Editing a minibinder for the bacterial ribosomal protein bS16

The surface of bS16 (small ribosomal subunit protein bS16, from Bacteria) that this binder covers is mixed: strands, loops and helices bring exposed nonpolar and aromatic side chains together with many basic ones and a few acidic ones. The binder is a 75-residue helical minibinder. Nothing here was tested at the bench: the structures, and all the effects on binding, are a model's predictions.

Target sequence: MSVSIRLSRMGSNKNAFFRIVVLPTRSRRDGSALETLGYYRPDANPKQAVIDLSKAKQWLKKGAIVSSTVMRLLKMAEKSNTQGDGEVKVVFPSDKTKKAHKERLAAKKKG
Starting binder sequence: SEEERNRVADALIDVLLIFYYDGDPEAAYEKFRKLLPGYTKEEAIDMMEEYVSAGKTMEFIDKFAEEALELMAQQ

Predicted structure:
């Protein structure tokens, strides 16, 4: 069975987000997903991503075609939690990286 | 096509994950420029920062996916 794991855009234009879904590689875009592994809400405050690592890995072993983004989300989830089974909540950094970047730019300006 | 749009959107999501989660603007730019080579590093990084800080990540994805698809269609 050939399947794909990808992000599926959901929600309204003002409240869009992504589900992480397993779909047959052939057809049936508007059919039900074989499985939903999680979601990614990039505009949530705080940002939210949840993915079921064990189920995702099972599909990978079956030869699922996985997008680069889903693969990164899997790796991020693995780093964020050591439980291993079930849904893993990805812990996003605060605005720390953004603040550090601004501080570097400000320092160069004065320097 | 819808498949191309999905691939481009997926790549742009990954760009922003590299930018925001990894905290690596240079790596994010390297991936971004493969889709949209007409932007300088400074322009791309500034746009990523602006959209993410405003909570408009979906707008970033939609806008630049359209631009990338336009370029792909023109070859």
């Amino acid at each position: 069975m050939s399947v794909s794991i990808r992000l599926s855009r959901m929600g309204s234009n003002k409240n869009a987000f992504f589900r992480i879904v397993v779909l047959p590689t052939r057809s049936r875009r508007d059919g039900s997903a074989l499985e939903t592994l999680g979601y990614y809400r990039p505009d949530a405050n705080p940002k939210q991503a949840v993915i079921d690592l064990s189920k995702a890995k099972q599909w990978l072993k079956k030869g699922a075609i996985v997008s680069s983004t889903v693969m990164r989300l899997l790796k991020m989830a693995e780093k964020s939690n050591t439980q291993g089974d079930g849904e893993v909540k990805v812990v996003f950094p605060s605005d720390k990286t953004k603040k550090a970047h601004k501080e570097r730019l400000a320092a160069k300006k004065k320097g | 096509s819808e498949e191309e749009r999905n691939r481009v959107a997926d790549a742009l999501i990954d760009v922003l994950l590299i930018f925001y989660y990894d905290g690596d603007p240079e790596a994010a730019y390297e991936k971004f420029r493969k889709l949209l080579p007409g932007y300088t590093k400074e322009e791309a990084i500034d746009m990523m920062e602006e959209y993410v800080s405003a909570g408009k990540t979906m707008e970033f994805i939609d806008k630049f996916a359209e631009e990338a698809l336009e370029l792909m269609a023109q070859q």

In the starting design, helix 1 of the binder did most of the work. Its Ile13 and Leu17 lay against target residues including Phe18, Tyr40 and Leu73, while Asp10 hydrogen-bonded around Thr69 and Asp14 and Asp22 formed salt bridges with Arg72. Near the other end of the binder, Thr57 and Met58 met the target's Pro42 and Asp43, and Asp62 paired with Arg9. Each variant below was built on the reference, meaning the best design so far.

The first variant carried D10N/L17Y. In the reference, Asp10 hydrogen-bonded to the target's Ser67 and Thr69, and Leu17 packed against Tyr40, Arg72, Leu73 and Met76. The variant was predicted to bind much worse, so the reference stayed. The model could not place it reliably, which leaves no new contacts to read. Asn10 lacks the negative charge of aspartate and Tyr17 is bulkier than leucine; either may have hurt, and the pair cannot be separated.

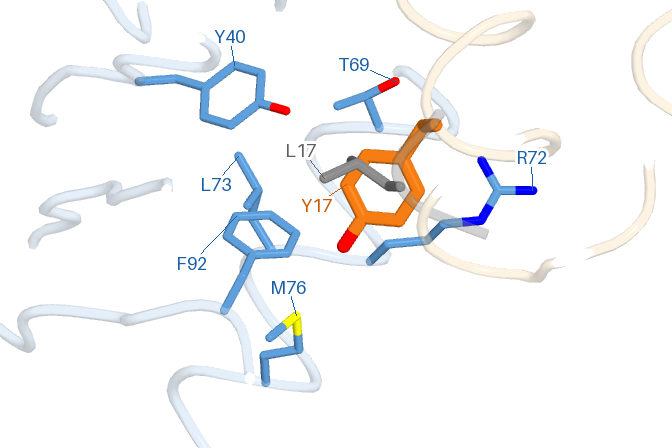
Close-up of L17Y, with the old side chain in gray, the new one in orange and target residues in blue, including Tyr40, Arg72, Leu73 and Met76. Throughout, dashed lines are the polar contacts of just the one model drawn; the text follows the consensus of the predictions, so the two can differ.

Next came L17H/Y20N/G55H. Leu17 had the nonpolar contacts just described, Tyr20 packed on the target's Lys47 and Phe92, and Gly55 only grazed Asp43. The modelled interaction became far weaker, and the edits were dropped. Again the binder had no trustworthy placement. Histidine is more polar than leucine and probably suits the Leu17 site less well, though three edits changed at once.

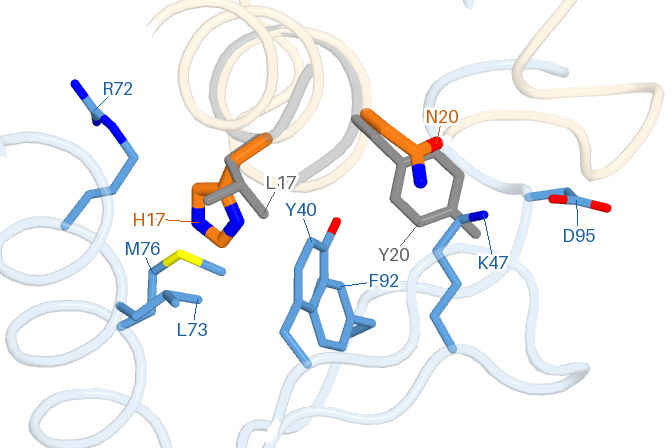
Close-up of L17H and Y20N, laid onto the earlier design's pose, with target residues including Tyr40, Lys47, Leu73 and Phe92.

I13T/K31F/S53F/D62L followed. Ile13 packed on the target's Leu7, Phe18, Tyr40 and Thr69; Lys31 hydrogen-bonded to Ser68; Ser53 had no steady contact; and Asp62 formed a salt bridge with Arg9. This variant is expected to be a much weaker binder, and the reference was kept. With no dependable pose, the cause stays open, but leucine at 62 cannot pair with Arg9, which may have contributed.

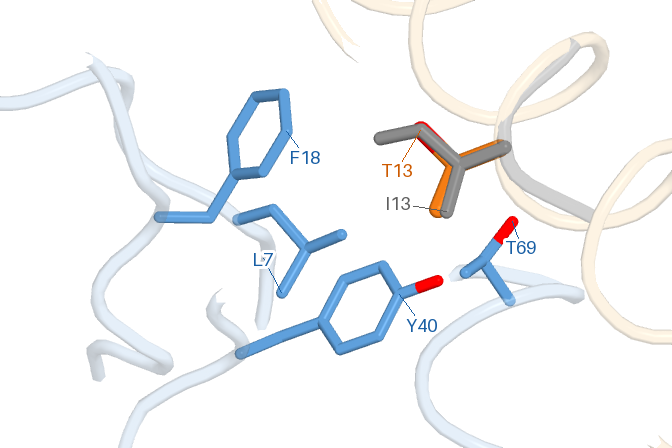
Close-up of I13T, laid onto the earlier design's pose, with target residues Leu7, Phe18, Tyr40 and Thr69.

The variant R7I/T57R changed one residue with no steady target contact, Arg7, and one at the edge of the interface. Thr57 packed on the target's Pro42 and hydrogen-bonded to Asp43 through both its backbone and its side chain. The variant was predicted to bind better and became the reference. Ile7 now packed on the target's Arg6. Arg57 kept the packing and the backbone bond, added a side-chain hydrogen bond to the backbone of Pro42, and formed a salt bridge with Asp43, despite sitting near the like-charged Lys47. The new charge pairing probably helped, but R7I came with it.

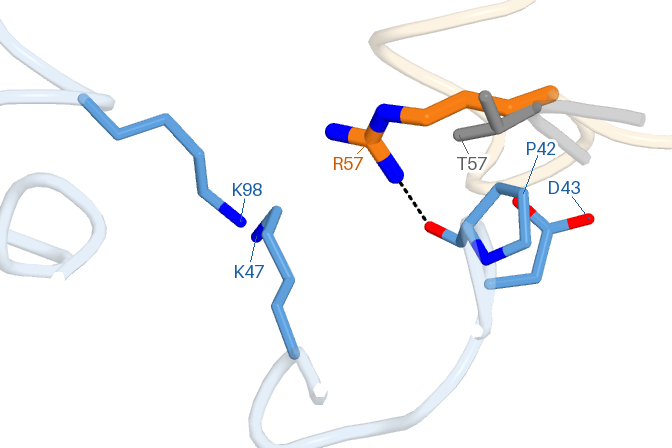
Close-up of T57R, with target residues Pro42, Asp43, Lys47 and Lys98.

I18F/K31E was tried on that design. Ile18 packed on the target's Arg72, and Lys31 hydrogen-bonded to Ser68. Predicted binding fell sharply, and neither edit was carried forward. Phe18 still packed on Arg72, while Glu31 had no steady contact. Elsewhere, the binder's Asn6 lost its hydrogen bond to the backbone of the target's Arg9. These changes look too small to explain so large a drop.

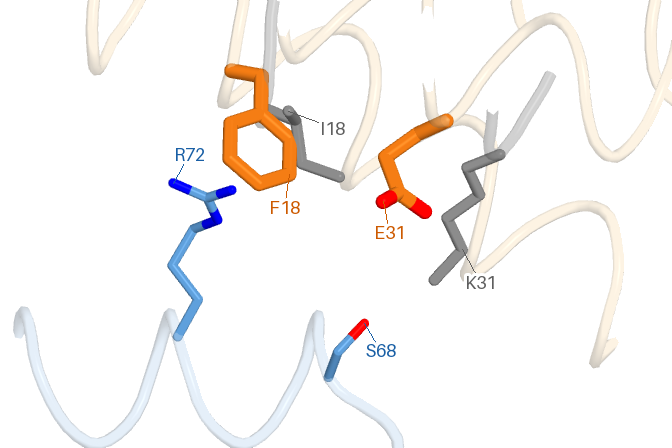
Close-up of I18F and K31E, with target residues Ser68 and Arg72.

N6D/D22E/R57S came next. Asn6 touched the target's Ser8 and hydrogen-bonded to the backbone of Arg9, Asp22 held a salt bridge with Arg72, and Arg57 had the Pro42 and Asp43 contacts described above. The predicted strength was about unchanged, so the reference stayed as it was. The binder shifted somewhat on the target. Asp6 paired with Arg6 instead, Glu22 kept its salt bridge, and Ser57 still packed on Pro42 and hydrogen-bonded to Asp43. Serine's polar side chain may partly stand in for arginine here.

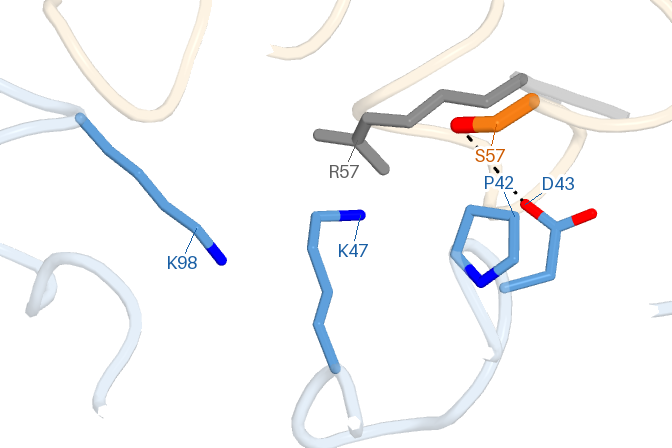
Close-up of R57S, with target residues Pro42, Asp43, Lys47 and Lys98.

The variant N6D/Y20S/M58L paired the same edit at 6 with two others. Tyr20 packed on the target's Lys47; Met58 packed on Phe18, Pro42 and Asp43, with a backbone hydrogen bond to Asp43. The modelled interaction got much stronger, and this design became the reference. Asp6 kept the contacts Asn6 had made. Ser20 hydrogen-bonded to Thr97 and, backbone to backbone, to Lys96, while the neighbouring Tyr21 gained a backbone hydrogen bond to Lys96 and packing on Asp95. Leu58 packed on Ala16 and Phe18, and Arg57 now formed a salt bridge with Asp95. The smaller serine may have let this edge come closer, but no variant isolates it.

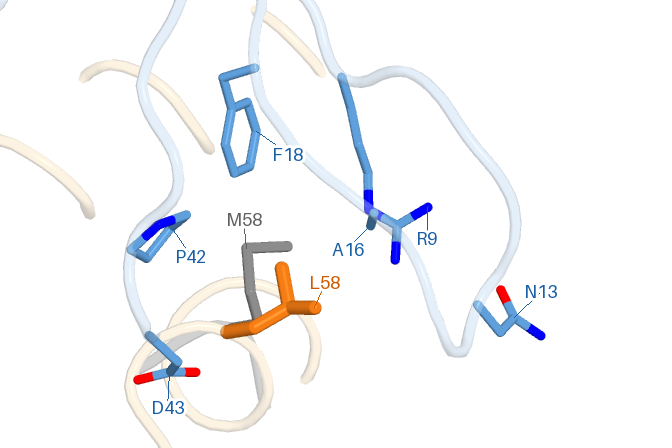
Close-up of M58L, with target residues Arg9, Asn13, Ala16, Phe18, Pro42 and Asp43.

E3D/D6L/Y21K/L58M was next. Glu3 formed a salt bridge with the target's Arg6; Asp6 bonded to Ser8 and the Arg9 backbone; Tyr21 packed on Lys47, Phe92, Pro93 and Asp95; Leu58 packed on Ala16 and Phe18. The variant was predicted to bind far worse and was set aside, without a pose firm enough to interpret. One likely problem is Lys21, which would swap an aromatic ring for a positive charge near the target's Lys47.

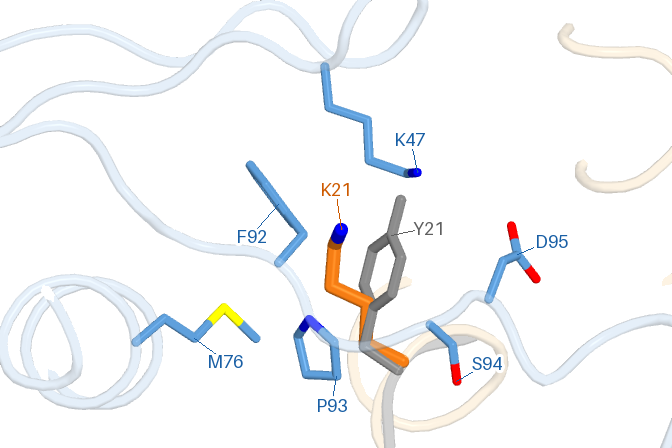
Close-up of Y21K, laid onto the earlier design's pose, with target residues including Lys47, Phe92, Pro93 and Asp95.

In E3S/R57S/D62E, the old residues all had charged partners on the target: Glu3 with Arg6, Arg57 with Asp95, and Asp62 with Arg9. A much weaker binder is expected, and the reference was unchanged. No reliable placement came out of the model. Serine at 57 had cost little before the salt bridge with Asp95 existed; losing that bridge may matter more here, though the other two edits could equally be responsible.

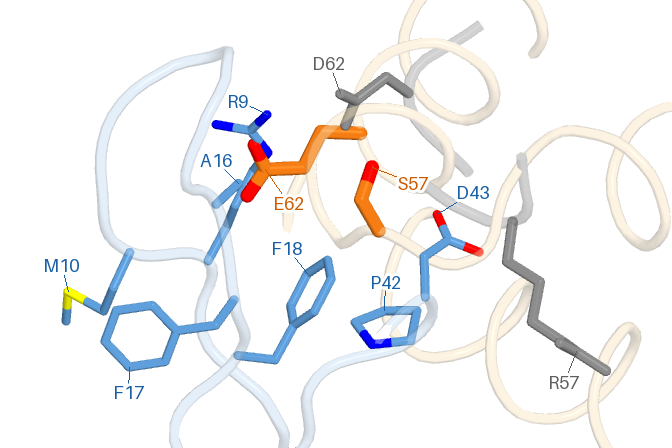
Close-up of R57S and D62E, laid onto the earlier design's pose, with target residues including Arg9, Phe18, Pro42 and Asp43.

E3M/A9M/I13A/L58M altered four positions. Glu3 paired with the target's Arg6, Ala9 brushed Phe18, Ile13 packed on Leu7, Phe18, Tyr40 and Thr69, and Leu58 packed on Ala16 and Phe18. Predicted binding improved, and all four edits were carried forward. Met3 made only slight contact with the target. Met9 packed on Arg9 and Phe18, Ala13 kept only Phe18, and Met58 regained Pro42 while keeping its backbone bond to Asp43. The larger nonpolar side chain at 9 may have made up for the smaller one at 13.

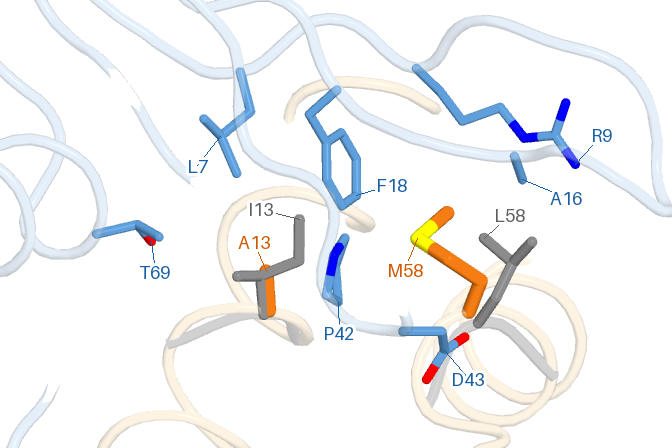
Close-up of L58M and I13A, with target residues including Leu7, Ala16, Phe18, Pro42 and Thr69.

Then came E2T/D6L/V52T/I61L. Glu2 sat near the like-charged Asp30 of the target, Asp6 bonded to Ser8 and the Arg9 backbone, Val52 packed on Thr97, and Ile61 packed on Phe18. The modelled interaction weakened greatly, so the reference remained, and the new contacts could not be resolved. Leucine at 6 cannot make the side-chain hydrogen bonds of aspartate, a plausible part of the loss.

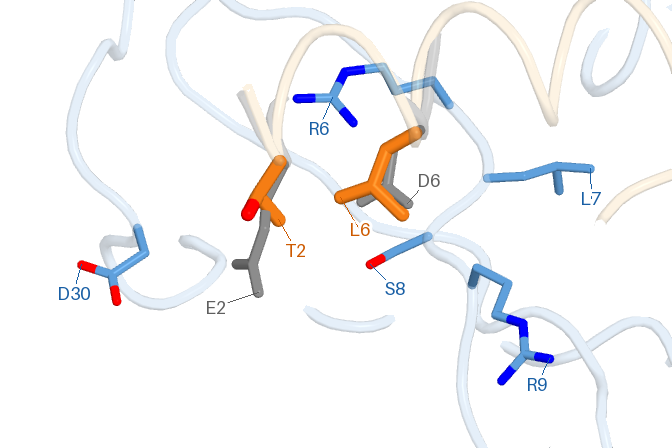
Close-up of D6L and E2T, laid onto the earlier design's pose, with target residues Arg6, Leu7, Ser8, Arg9 and Asp30.

With I18Y/V52Q/I61F, the old residues packed on the target's Arg72, Thr97 and Phe18 respectively. This variant, too, is expected to be a far weaker binder and was not kept. The binder moved, and all three new side chains lacked steady contacts; Ala13 also lost Phe18, and Asp14 lost Ser68 and Thr69. The bulkier aromatic residues at 18 and 61 may not have fitted.

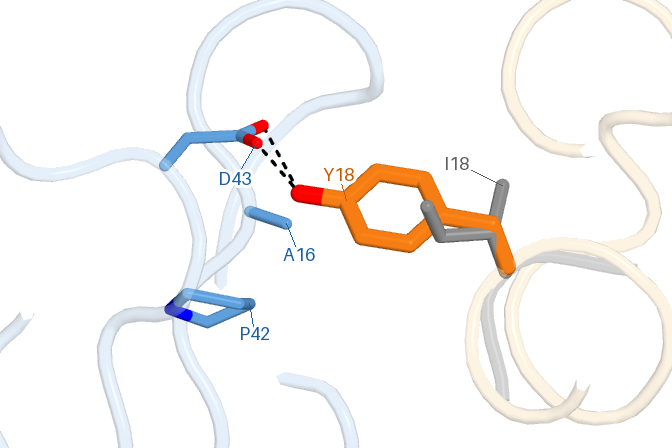
Close-up of I18Y, with the old binder laid onto the new pose and target residues Ala16, Pro42 and Asp43.

D6N/L17T/Y21F/I45V made four modest substitutions. Asp6 and Tyr21 had the contacts already described, Leu17 packed on the target's Tyr40, Arg72 and Leu73, and Ile45 packed on Arg104. The variant was predicted to bind worse, a plain loss, and the reference held. Asn6 no longer bonded to Ser8, Phe21 lost Asp95 but kept its backbone bond to Lys96, and Val45 still met Arg104. Thr17 hydrogen-bonded to Arg72 but lost Tyr40 and Leu73, perhaps because it is smaller and more polar than leucine.

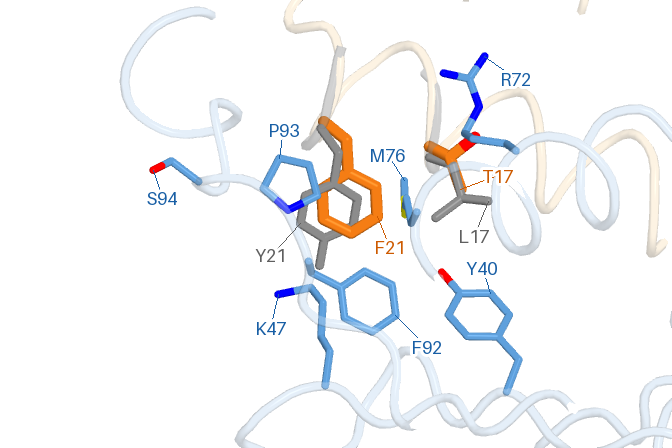
Close-up of Y21F and L17T, with target residues including Tyr40, Lys47, Arg72, Phe92 and Pro93.

I7V/D22N/I61Q/D62A touched Ile7, which packed on the target's Arg6; Asp22, paired with Arg72; Ile61, packed on Phe18; and Asp62, paired with Arg9. Predicted binding dropped heavily, and the edits were discarded. The pose was too uncertain to read. Two negative charges facing arginines were removed together, which probably contributed.

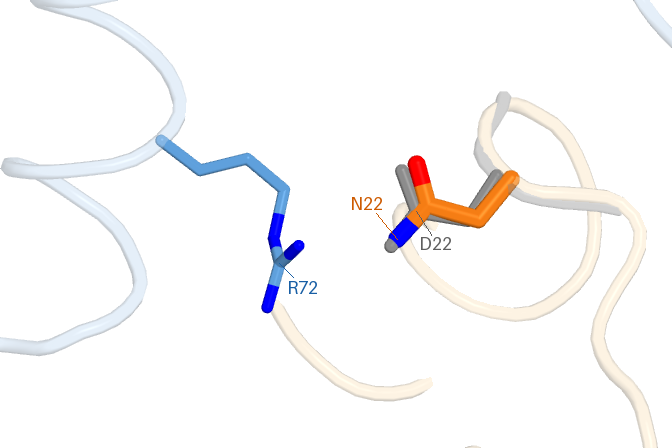
Close-up of D22N, laid onto the earlier design's pose, with target residue Arg72.

F19Y/S20Y/M58W enlarged three side chains. Phe19 packed on the target's Thr97, Ser20 bonded to Lys96 and Thr97, and Met58 packed on Ala16, Phe18 and Pro42. The result was a much weaker modelled interaction, and the reference stayed. Tyr19 lost its contact and Tyr20 packed on Lys47 instead of making serine's hydrogen bonds. Trp58 reached Arg9, Ala16, Phe17 and Phe18, but Asp6 lost Ser8 and the Arg9 backbone. The added bulk may have disturbed the surrounding fit.

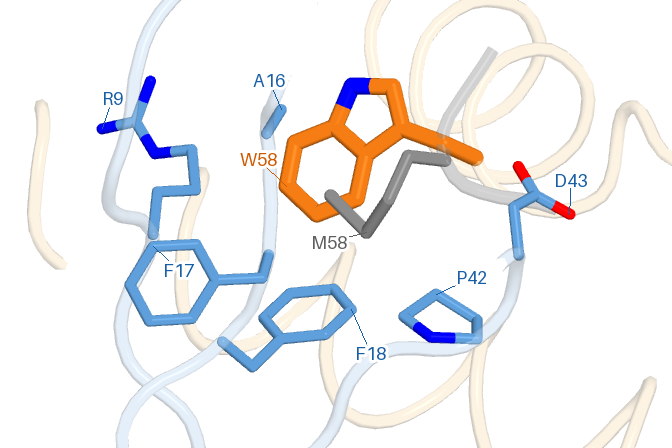
Close-up of M58W, with target residues Arg9, Ala16, Phe17, Phe18, Pro42 and Asp43.

K31N/E42D affected two polar positions: Lys31 hydrogen-bonded to the target's Ser68, and Glu42 formed a salt bridge with Lys108. Predicted strength was about the same, so the reference was not replaced. Asn31 lost its contact, while Asp42 paired with both Arg104 and Lys108, as its retained negative charge would allow.

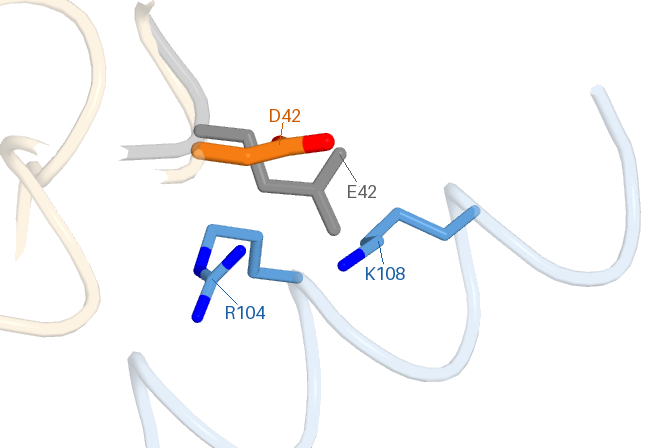
Close-up of E42D, with target residues Arg104 and Lys108.

The best design overall was therefore the E3M/A9M/I13A/L58M variant, which also carries N6D, R7I, Y20S and T57R. It is predicted to bind far better than the starting design.

Final binder sequence: SEMERDIVMDALADVLLIFSYDGDPEAAYEKFRKLLPGYTKEEAIDMMEEYVSAGKRMEFIDKFAEEALELMAQQ

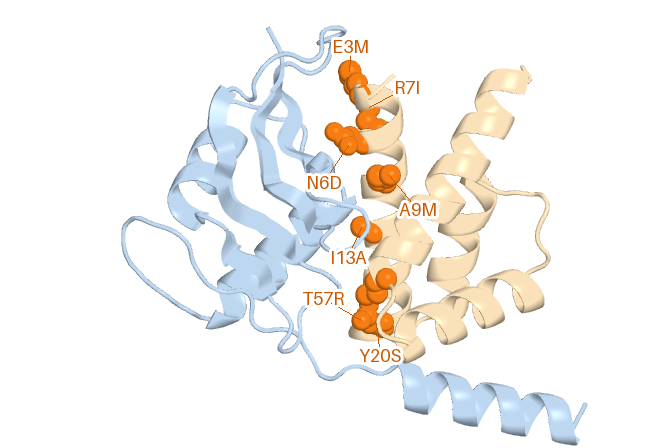
The whole final complex, with the target in pale blue, the binder in pale orange and the side chains that differ from the start as orange spheres.

For this face of bS16, the predictions favor a binder helix with a nonpolar stripe and acids beside it. Leucine suits position 17, against Tyr40, Arg72 and Leu73; tyrosine, histidine and threonine all appeared in weaker variants. Near Phe18, the best design uses methionine at 9 and 58, alanine at 13 and isoleucine at 61. Leucine at 58 also appeared in an improved design, whereas tryptophan there came with a large loss.

Acids are favored at 22 and 62, facing Arg72 and Arg9, and at 6, near Ser8 and Arg9. Leucine at 6 featured in two much weaker variants. Aspartate at 10 and 14 serves the Ser67 to Arg72 stretch, though position 14 was never varied. Small, polar serine at 20 and an aromatic residue at 21 suit the Lys96 edge, and arginine at 57 can reach Asp43 or Asp95. Positions 31 and 42 tolerated modest polar changes, but glutamate at 31 appeared in a much weaker variant. What the predictions advise against is polar substitution in the nonpolar stripe, extra bulk at 18, 20 or 58, and removing acids that face arginines. Because every variant combined edits, these remain leads rather than isolated effects.